Scientist: The target is a bacterial YdcF family protein: MLISLTSGVAFAAAFKAAEPLLLVRTSLEPADVIVVLGGNGPSRARHAAALYRQGVAPRVLVTGVGDCESIRSHMVDRGVPRNVIQVECASQNTWENAVFSAPMLTAMGARRAVLVTSWFHTRRALACFRQVLPQLEWMSAPVERSESYRQMIREDGGLMVLKEYTKIAWYSLRYGVIAF

The starting minibinder is: MPFSYTAEEVFRNAEDYYRRKARSSSSSSSDRKYFGLTEDEFYRAMREFAREYRRNYRGYDDDD

Modelled complex:
Amino acid sequence: MLISLTSGVAFAAAFKAAEPLLLVRTSLEPADVIVVLGGNGPSRARHAAALYRQGVAPRVLVTGVGDCESIRSHMVDRGVPRNVIQVECASQNTWENAVFSAPMLTAMGARRAVLVTSWFHTRRALACFRQVLPQLEWMSAPVERSESYRQMIREDGGLMVLKEYTKIAWYSLRYGVIAF
Amino acid sequence: MPFSYTAEEVFRNAEDYYRRKARSSSSSSSDRKYFGLTEDEFYRAMREFAREYRRNYRGYDDDD
């Protein structure tokens, strides 16, 4: 059936285009704060802890209900002092991550921040934070893709990629967020 | 309503909320570094603000 074949081709193309469309990686300069988005806690915590130990920033802010405290605990287990980590545990979506983090980032006097989230989420997340706090210099240090395209098709990671496309469109309509 | 506020206005409302909570508490601790609140008071106030924020904007997020 042509509909099934066309859908299969579009499905495969969405995965192949995911990195150039969804991934934003920037060069890293020393920053004031590493901002870690909740969601895929262990991998994001591991990456953020490594950035802290490399001296990328002296402070950490974890944002997102659900696993914000777990991410802090994982980072502490990896050698990040607890007293440099603040948590924002009330936000329930990426827009709220930015809005509820803003008073804390402002209060700490942050001028430059590094965003840490999964590779497929970086475009939408950066767009939210840049829109809410445009005066800050935003950098992106993603948790890099480790899965092959074959693994994405068979596993839950593929669904998260597909959801990002729909959420980018939705955030444009709902919040006016310009991801591209 | 979100459409009547800029992003800056929204987080300024949060900052103003936290500072008002600090004044009404009348505590004089030297560890009041977050808008005049202790860390525990700040996180509690932040959760309260988030709840009130969503009551004003829940329809947009739920697609009602």

Colleague: All the structures and changes in binding here are computed, not measured.

Scientist: Is S28R/M46Q predicted to make a better or worse binder? The binder's loop residue S28 has no steady contact, while M46, in helix 2, rests against target E88.

Colleague: A far better one, by prediction, and it becomes the running best. Q46 packs against target E88 and A90 and hydrogen-bonds to the C89 backbone. Binder E39 gains a salt bridge to target R82, and binder Y43 a hydrogen bond to target R72. R28 stays unengaged, so the new amide's bond is a plausible reason, though neither edit is isolated.

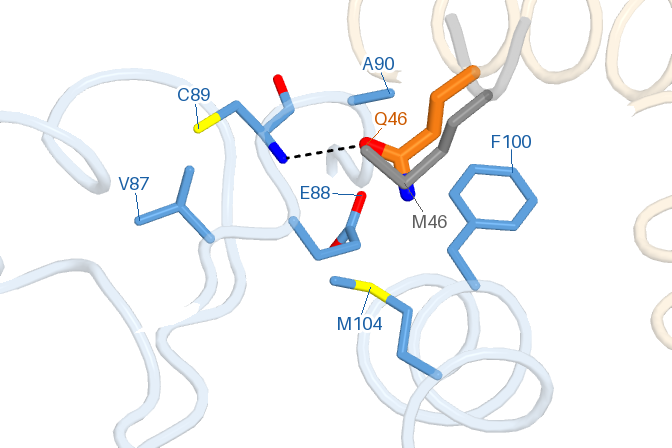
M46Q beside target E88, C89 and A90, with the old side chain gray, the new one orange and target residues blue. The close-ups each come from a single predicted structure, whose polar contacts are dashed; the description keeps to bonds found in a majority of the models.

Scientist: Does Q46L/R47Y/Y53F improve recognition? Besides Q46, this replaces R47, which grazes target A90, and Y53, which lies against target E96 and F100, all in helix 2.

Colleague: No, predicted recognition worsens greatly, and no reliable binding pose emerges. Leucine cannot make glutamine's side-chain hydrogen bond, which may matter, but the other edits could contribute.

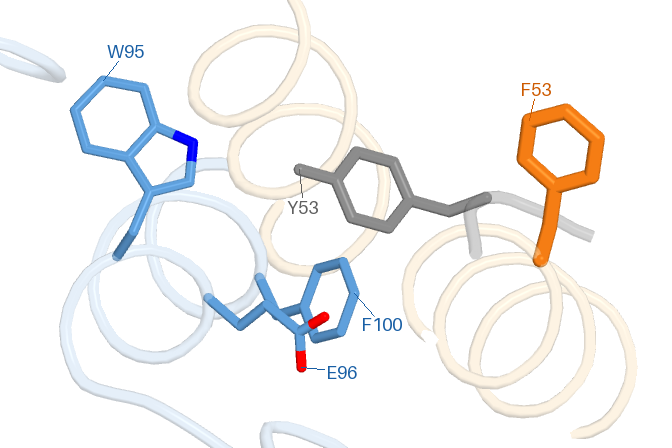
Y53F laid onto the earlier pose, near target W95, E96 and F100.

Scientist: Is E15W/F35Y/E39N predicted to bind more strongly or weakly? E15 in helix 1 brushes target P103 and T106, loop residue F35 contacts target P103 and A107, and E39 in helix 2 pairs with target R72 and R82.

Colleague: Much more weakly, the prediction says, with the binder's placement uncertain. Losing the charge facing two arginines is one possible cause; crowding around target P103 is another.

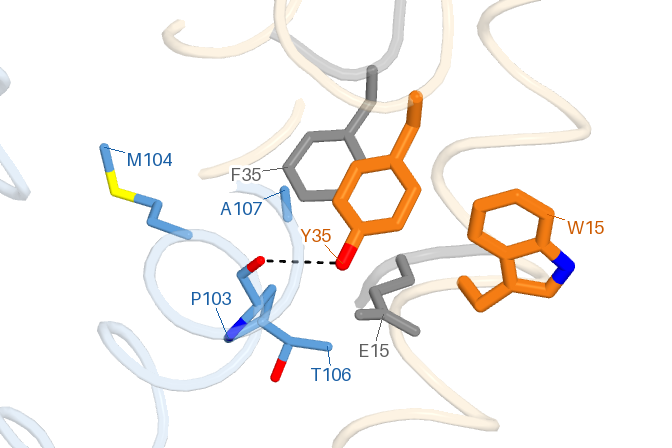
F35Y and E15W near target P103, T106 and A107.

Scientist: Is F3V/F11K/Y60M better or worse? F11 in helix 1 sits against target A102, P103, V132 and L133. In the loops, F3 has no lasting contact and Y60 skims target W170 and R174.

Colleague: Worse, as modelled. K11 touches target A102, P103 and T106 but leaves V132 and L133, while V3 and M60 find no steady partner. Lysine probably suits that hydrophobic patch poorly.

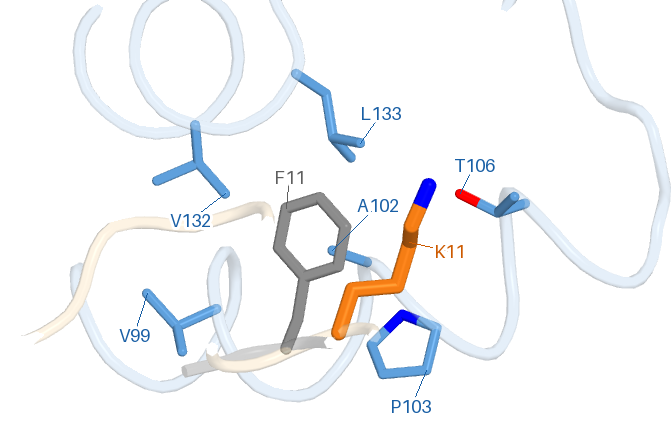
F11K among target A102, P103, V132 and L133.

Scientist: Does F42H help recognition? This helix 2 phenylalanine leans on target M104.

Colleague: No, computed recognition falls sharply, leaving no dependable pose. Histidine is smaller and more polar, so I infer that the methionine needs a nonpolar partner.

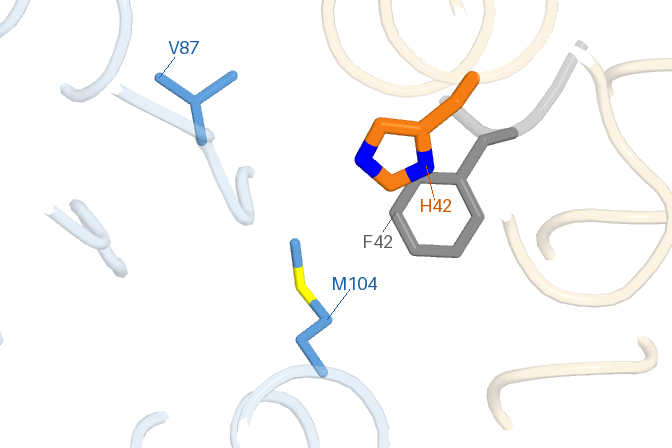
F42H beside target V87 and M104.

Scientist: Is E39D expected to be stronger or weaker? It shortens the acid that forms salt bridges with target R72 and R82.

Colleague: Far weaker, by prediction. D39 only grazes target Q86, and binder Y43 loses target R72 and V87. New contacts from binder Y57 and D62 to target R174 and Y171 don't compensate. Charge apparently needs glutamate's reach here.

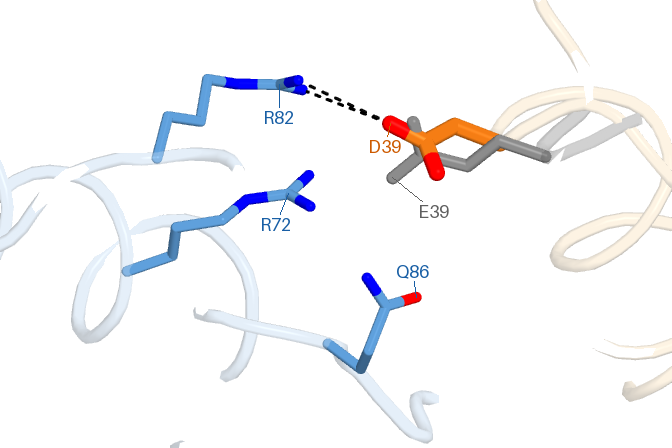
E39D with target R72, R82 and Q86.

Scientist: Does Y57E leave a better or worse binder, as modelled? Y57, in the tail after helix 2, lightly touches target R174.

Colleague: A worse one is predicted. E57 forms a salt bridge with that arginine, but the pose shifts, and binder A7, F11 and Y53 lose target W95, V132 and E96, respectively. The ion pair seems not to repay the lost packing.

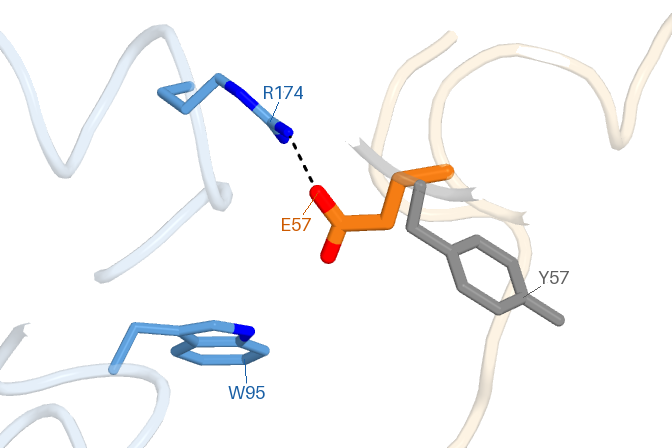
Y57E near target W95 and R174.

Scientist: Is recognition improved by D61S/D63E? In the tail, D61 contacts target N93, Y171 and Y175. D63 touches target N93, hydrogen-bonds to T94 and Y171, and forms salt bridges with R124 and K167.

Colleague: No, modelled recognition declines. S61 has no steady contact, and E63 just rests on target Q92 and bonds through its own backbone to K167. Aspartate's shorter length may fit this polar site better, though both edits lose contacts.

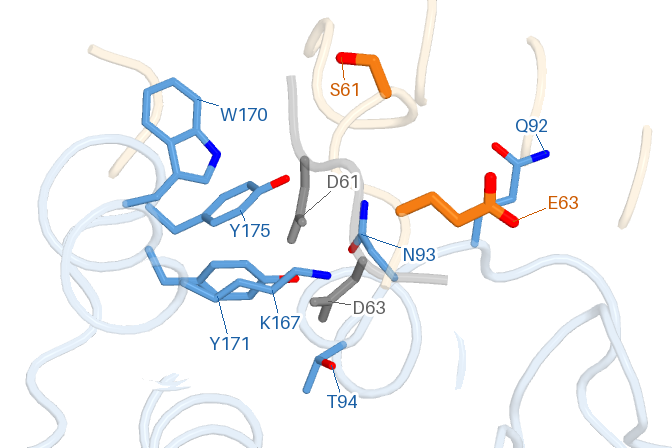
D63E and D61S near target Q92, N93, T94, K167 and Y171.

Scientist: Is computed binding stronger or weaker with P2K/E39A/D63R? P2, near the binder's start, has no regular partner, while both acids pair with basic target residues.

Colleague: Predicted binding is much weaker, with no trustworthy pose. A likely explanation is that both sets of salt bridges go, while R63 would bring positive charge toward target R124 and K167.

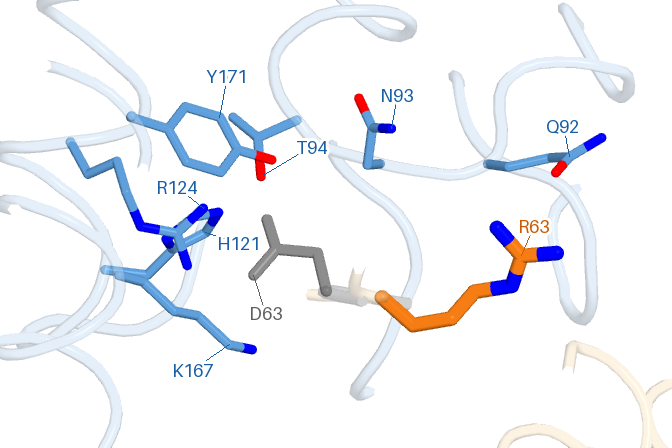
D63R with target T94, R124 and K167.

Scientist: How about F35I/Y43W/D63Q, better or worse? F35 covers target P103 and A107, Y43 in helix 2 meets target R72 and V87, and D63 holds the tail's salt bridges.

Colleague: Worse, in the prediction. W43 bonds to target Q86 and packs against V87, E88 and M104. But I35 keeps only target P103, Q63 has only a backbone bond to target K167, and binder F11 loses target V132. Those losses probably outweigh the added contacts.

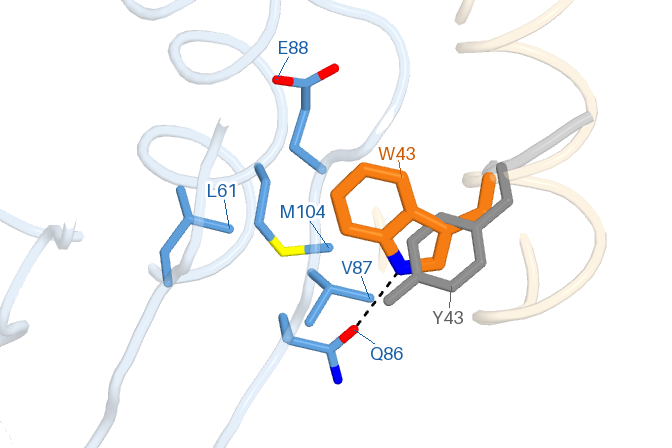
Y43W near target Q86, V87, E88 and M104, with the old binder laid onto the new pose.

Scientist: Does D61S alone improve recognition? That aspartate lies against target N93, Y171 and Y175.

Colleague: No, recognition is predicted to worsen. S61 merely brushes target W170, and binder Y43 loses its bond to target R72. So this edit costs something even with D63 intact, perhaps because serine is too small to keep the contacts.

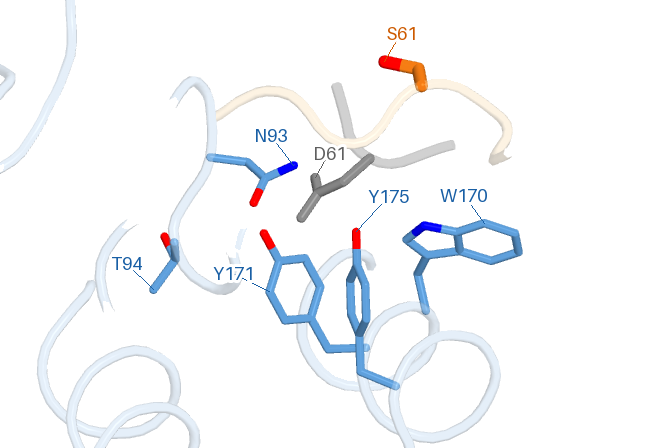
D61S near target N93, W170, Y171 and Y175.

Scientist: Is F11Y predicted to be stronger or weaker? It adds a hydroxyl to the ring facing target A102, P103, V132 and L133.

Colleague: Stronger, as computed, and this variant becomes the running best. Y11 keeps the same partners, while binder Y43 loses its bond to target R72. The contacts don't explain the gain.

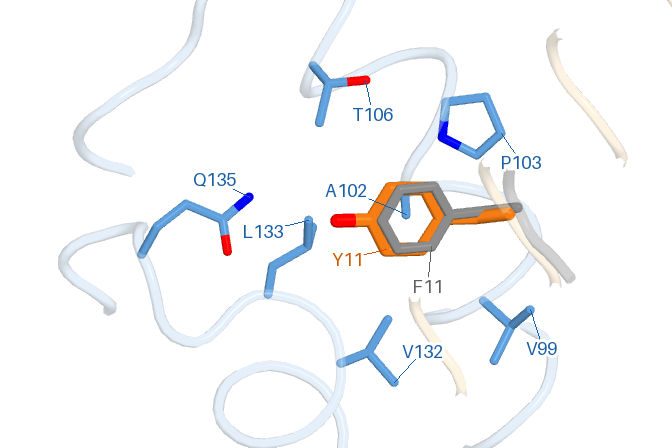
F11Y among target A102, P103, V132 and L133.

Scientist: Is K33N/Y43I/R54Y modelled as a better or worse binder? Loop residue K33 has no steady contact, and Y43 touches target V87. R54 in helix 2 bonds to target Q92 and the A90 backbone and forms a salt bridge with E96.

Colleague: Better, by prediction, so all three edits join the running best. N33 reaches target M104, I43 keeps target V87, and Y54 both packs against and hydrogen-bonds to target Q92 and E96. Binder E15 and Y18 also settle onto target P103, though some contacts elsewhere go. Tyrosine's combination of ring and hydroxyl may help, but the credit can't be divided.

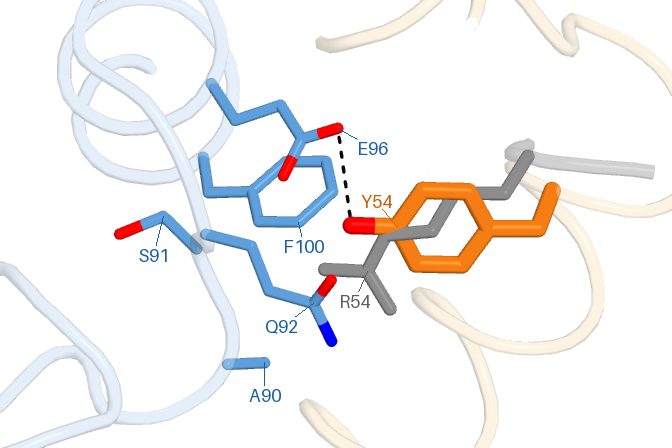
R54Y beside target A90, Q92 and E96.

Scientist: Does Y11I/D63Y recognize the target better? Y11 spans the hydrophobic patch, and D63 engages target T94, R124 and K167.

Colleague: No, predicted recognition drops. I11 keeps only target A102 and P103, and Y63 trades the polar network for packing on target Q92. Either shorter reach or lost charge could be responsible.

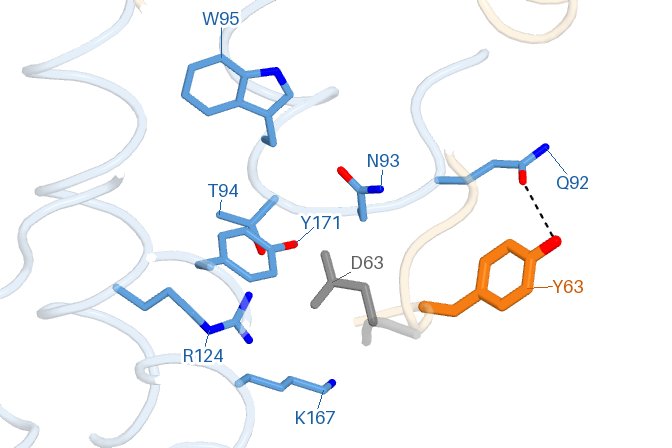
D63Y near target Q92, T94, R124 and K167.

Scientist: Would Y18L/I43K strengthen or weaken predicted binding? Y18 in helix 1 rests on target P103, and I43 on target V87.

Colleague: It is expected to weaken it greatly. L18 retains its contact. K43 gains a salt bridge to target E69 but sits near target R72, while binder E39 comes close to E69. Repulsion between those like charges plausibly outweighs the new bridge.

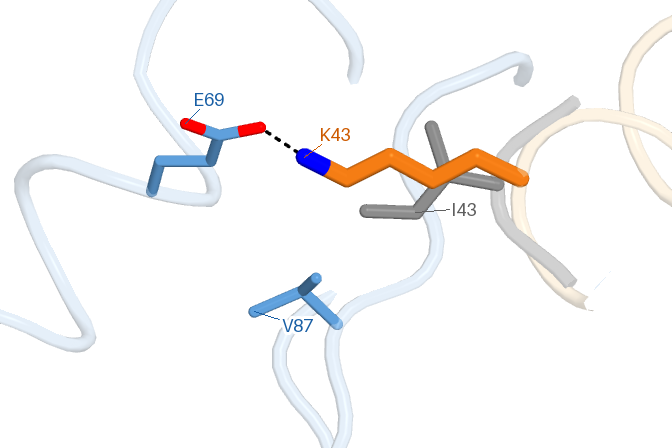
I43K with target E69 and V87.

Scientist: Better or worse with Y11I/Y34A/Y60F? Y11 covers its hydrophobic patch, loop residue Y34 bonds to target R59 and lies over M104, A107 and M108, and binder Y60 grazes target W170.

Colleague: Far worse, as modelled, and the pose moves. I11 again misses target V132 and L133, A34 contacts target R59, N83 and V84, and F60 meets target W170 and R174. Removing two large rings probably unseats the binder.

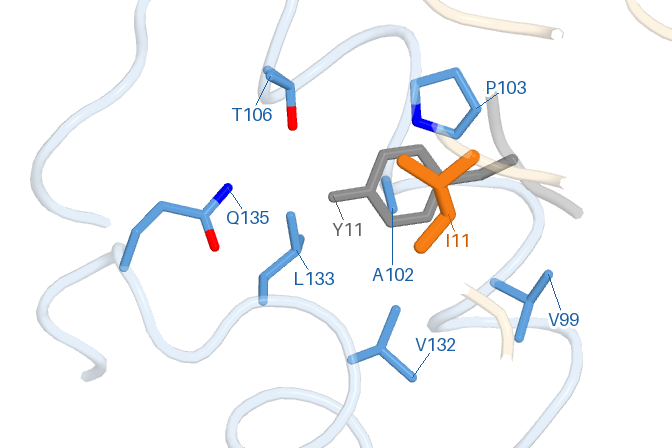
Y11I among target A102, P103, V132 and L133.

Scientist: Does R19K/Y34R/Q46K aid recognition? R19 in helix 1 has no stable contact, Y34 meets target R59 and the M104 patch, and Q46 bonds to the target backbone at V87 and C89.

Colleague: No, computed recognition is much poorer, without a convincing pose. R34 might repel target R59, and lysine cannot both donate and accept hydrogen bonds as glutamine does.

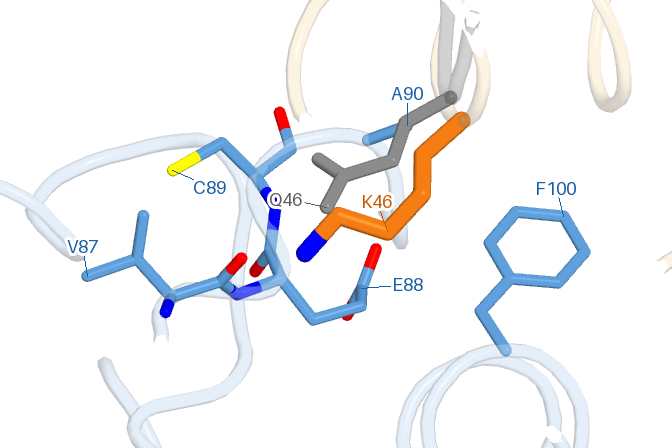
Q46K laid onto the earlier pose, near target V87, E88 and C89.

Scientist: Is D62E/D64Q expected to be stronger or weaker? In the tail, D62 just brushes target K167, and D64 has no consistent partner.

Colleague: Neither; predicted binding is comparable, and the running best stands. Binder Y11 adds a contact with target T106, but neither new residue engages steadily, which probably explains the tolerance.

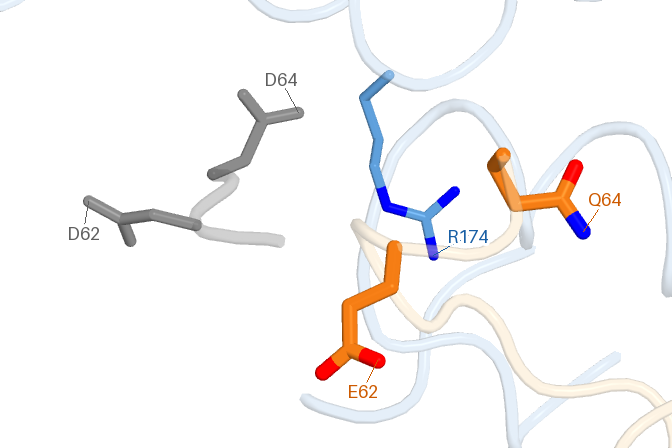
D64Q and D62E with target R174, the old binder laid onto the new pose.

Scientist: Which design is best overall?

Colleague: The one carrying F11Y/S28R/K33N/Y43I/M46Q/R54Y, predicted to bind far better than the start, with a confidently modelled interface: MPFSYTAEEVYRNAEDYYRRKARSSSSRSSDRNYFGLTEDEFIRAQREFAREYYRNYRGYDDDD

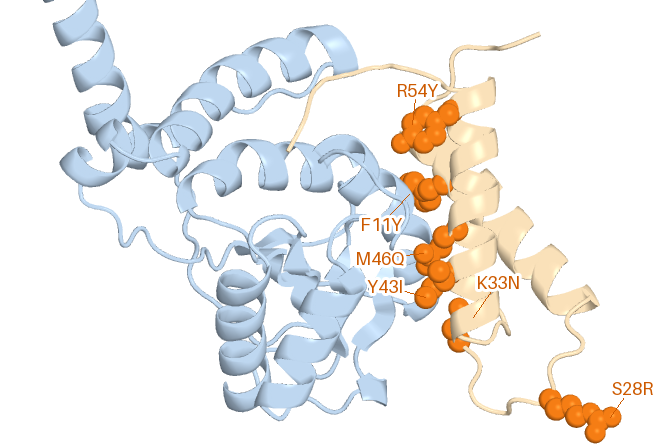
The final complex, with the target pale blue, the binder pale orange and side chains that differ from the start as orange spheres.

Scientist: What does this target want from a binder?

Colleague: The predictions favor aromatic side chains over its hydrophobic helical surface: tyrosine at binder position 11, reaching target V132 and L133, and binder Y34, F35 and F42 around target M104. Along helix 2, they favor an uncharged residue at 43 against target V87, glutamine at 46 for the target's backbone, and tyrosines at 53 and 54 near target E96, though these preferences come from combined edits.

They also favor acids of particular lengths: glutamate at 39 for target R72 and R82, aspartate at 61 near target N93 and Y171, and probably aspartate at 63 for target R124 and K167. They argue against shrinking the interface rings, placing positive charges beside the target's arginines, and gaining a salt bridge at the expense of existing packing.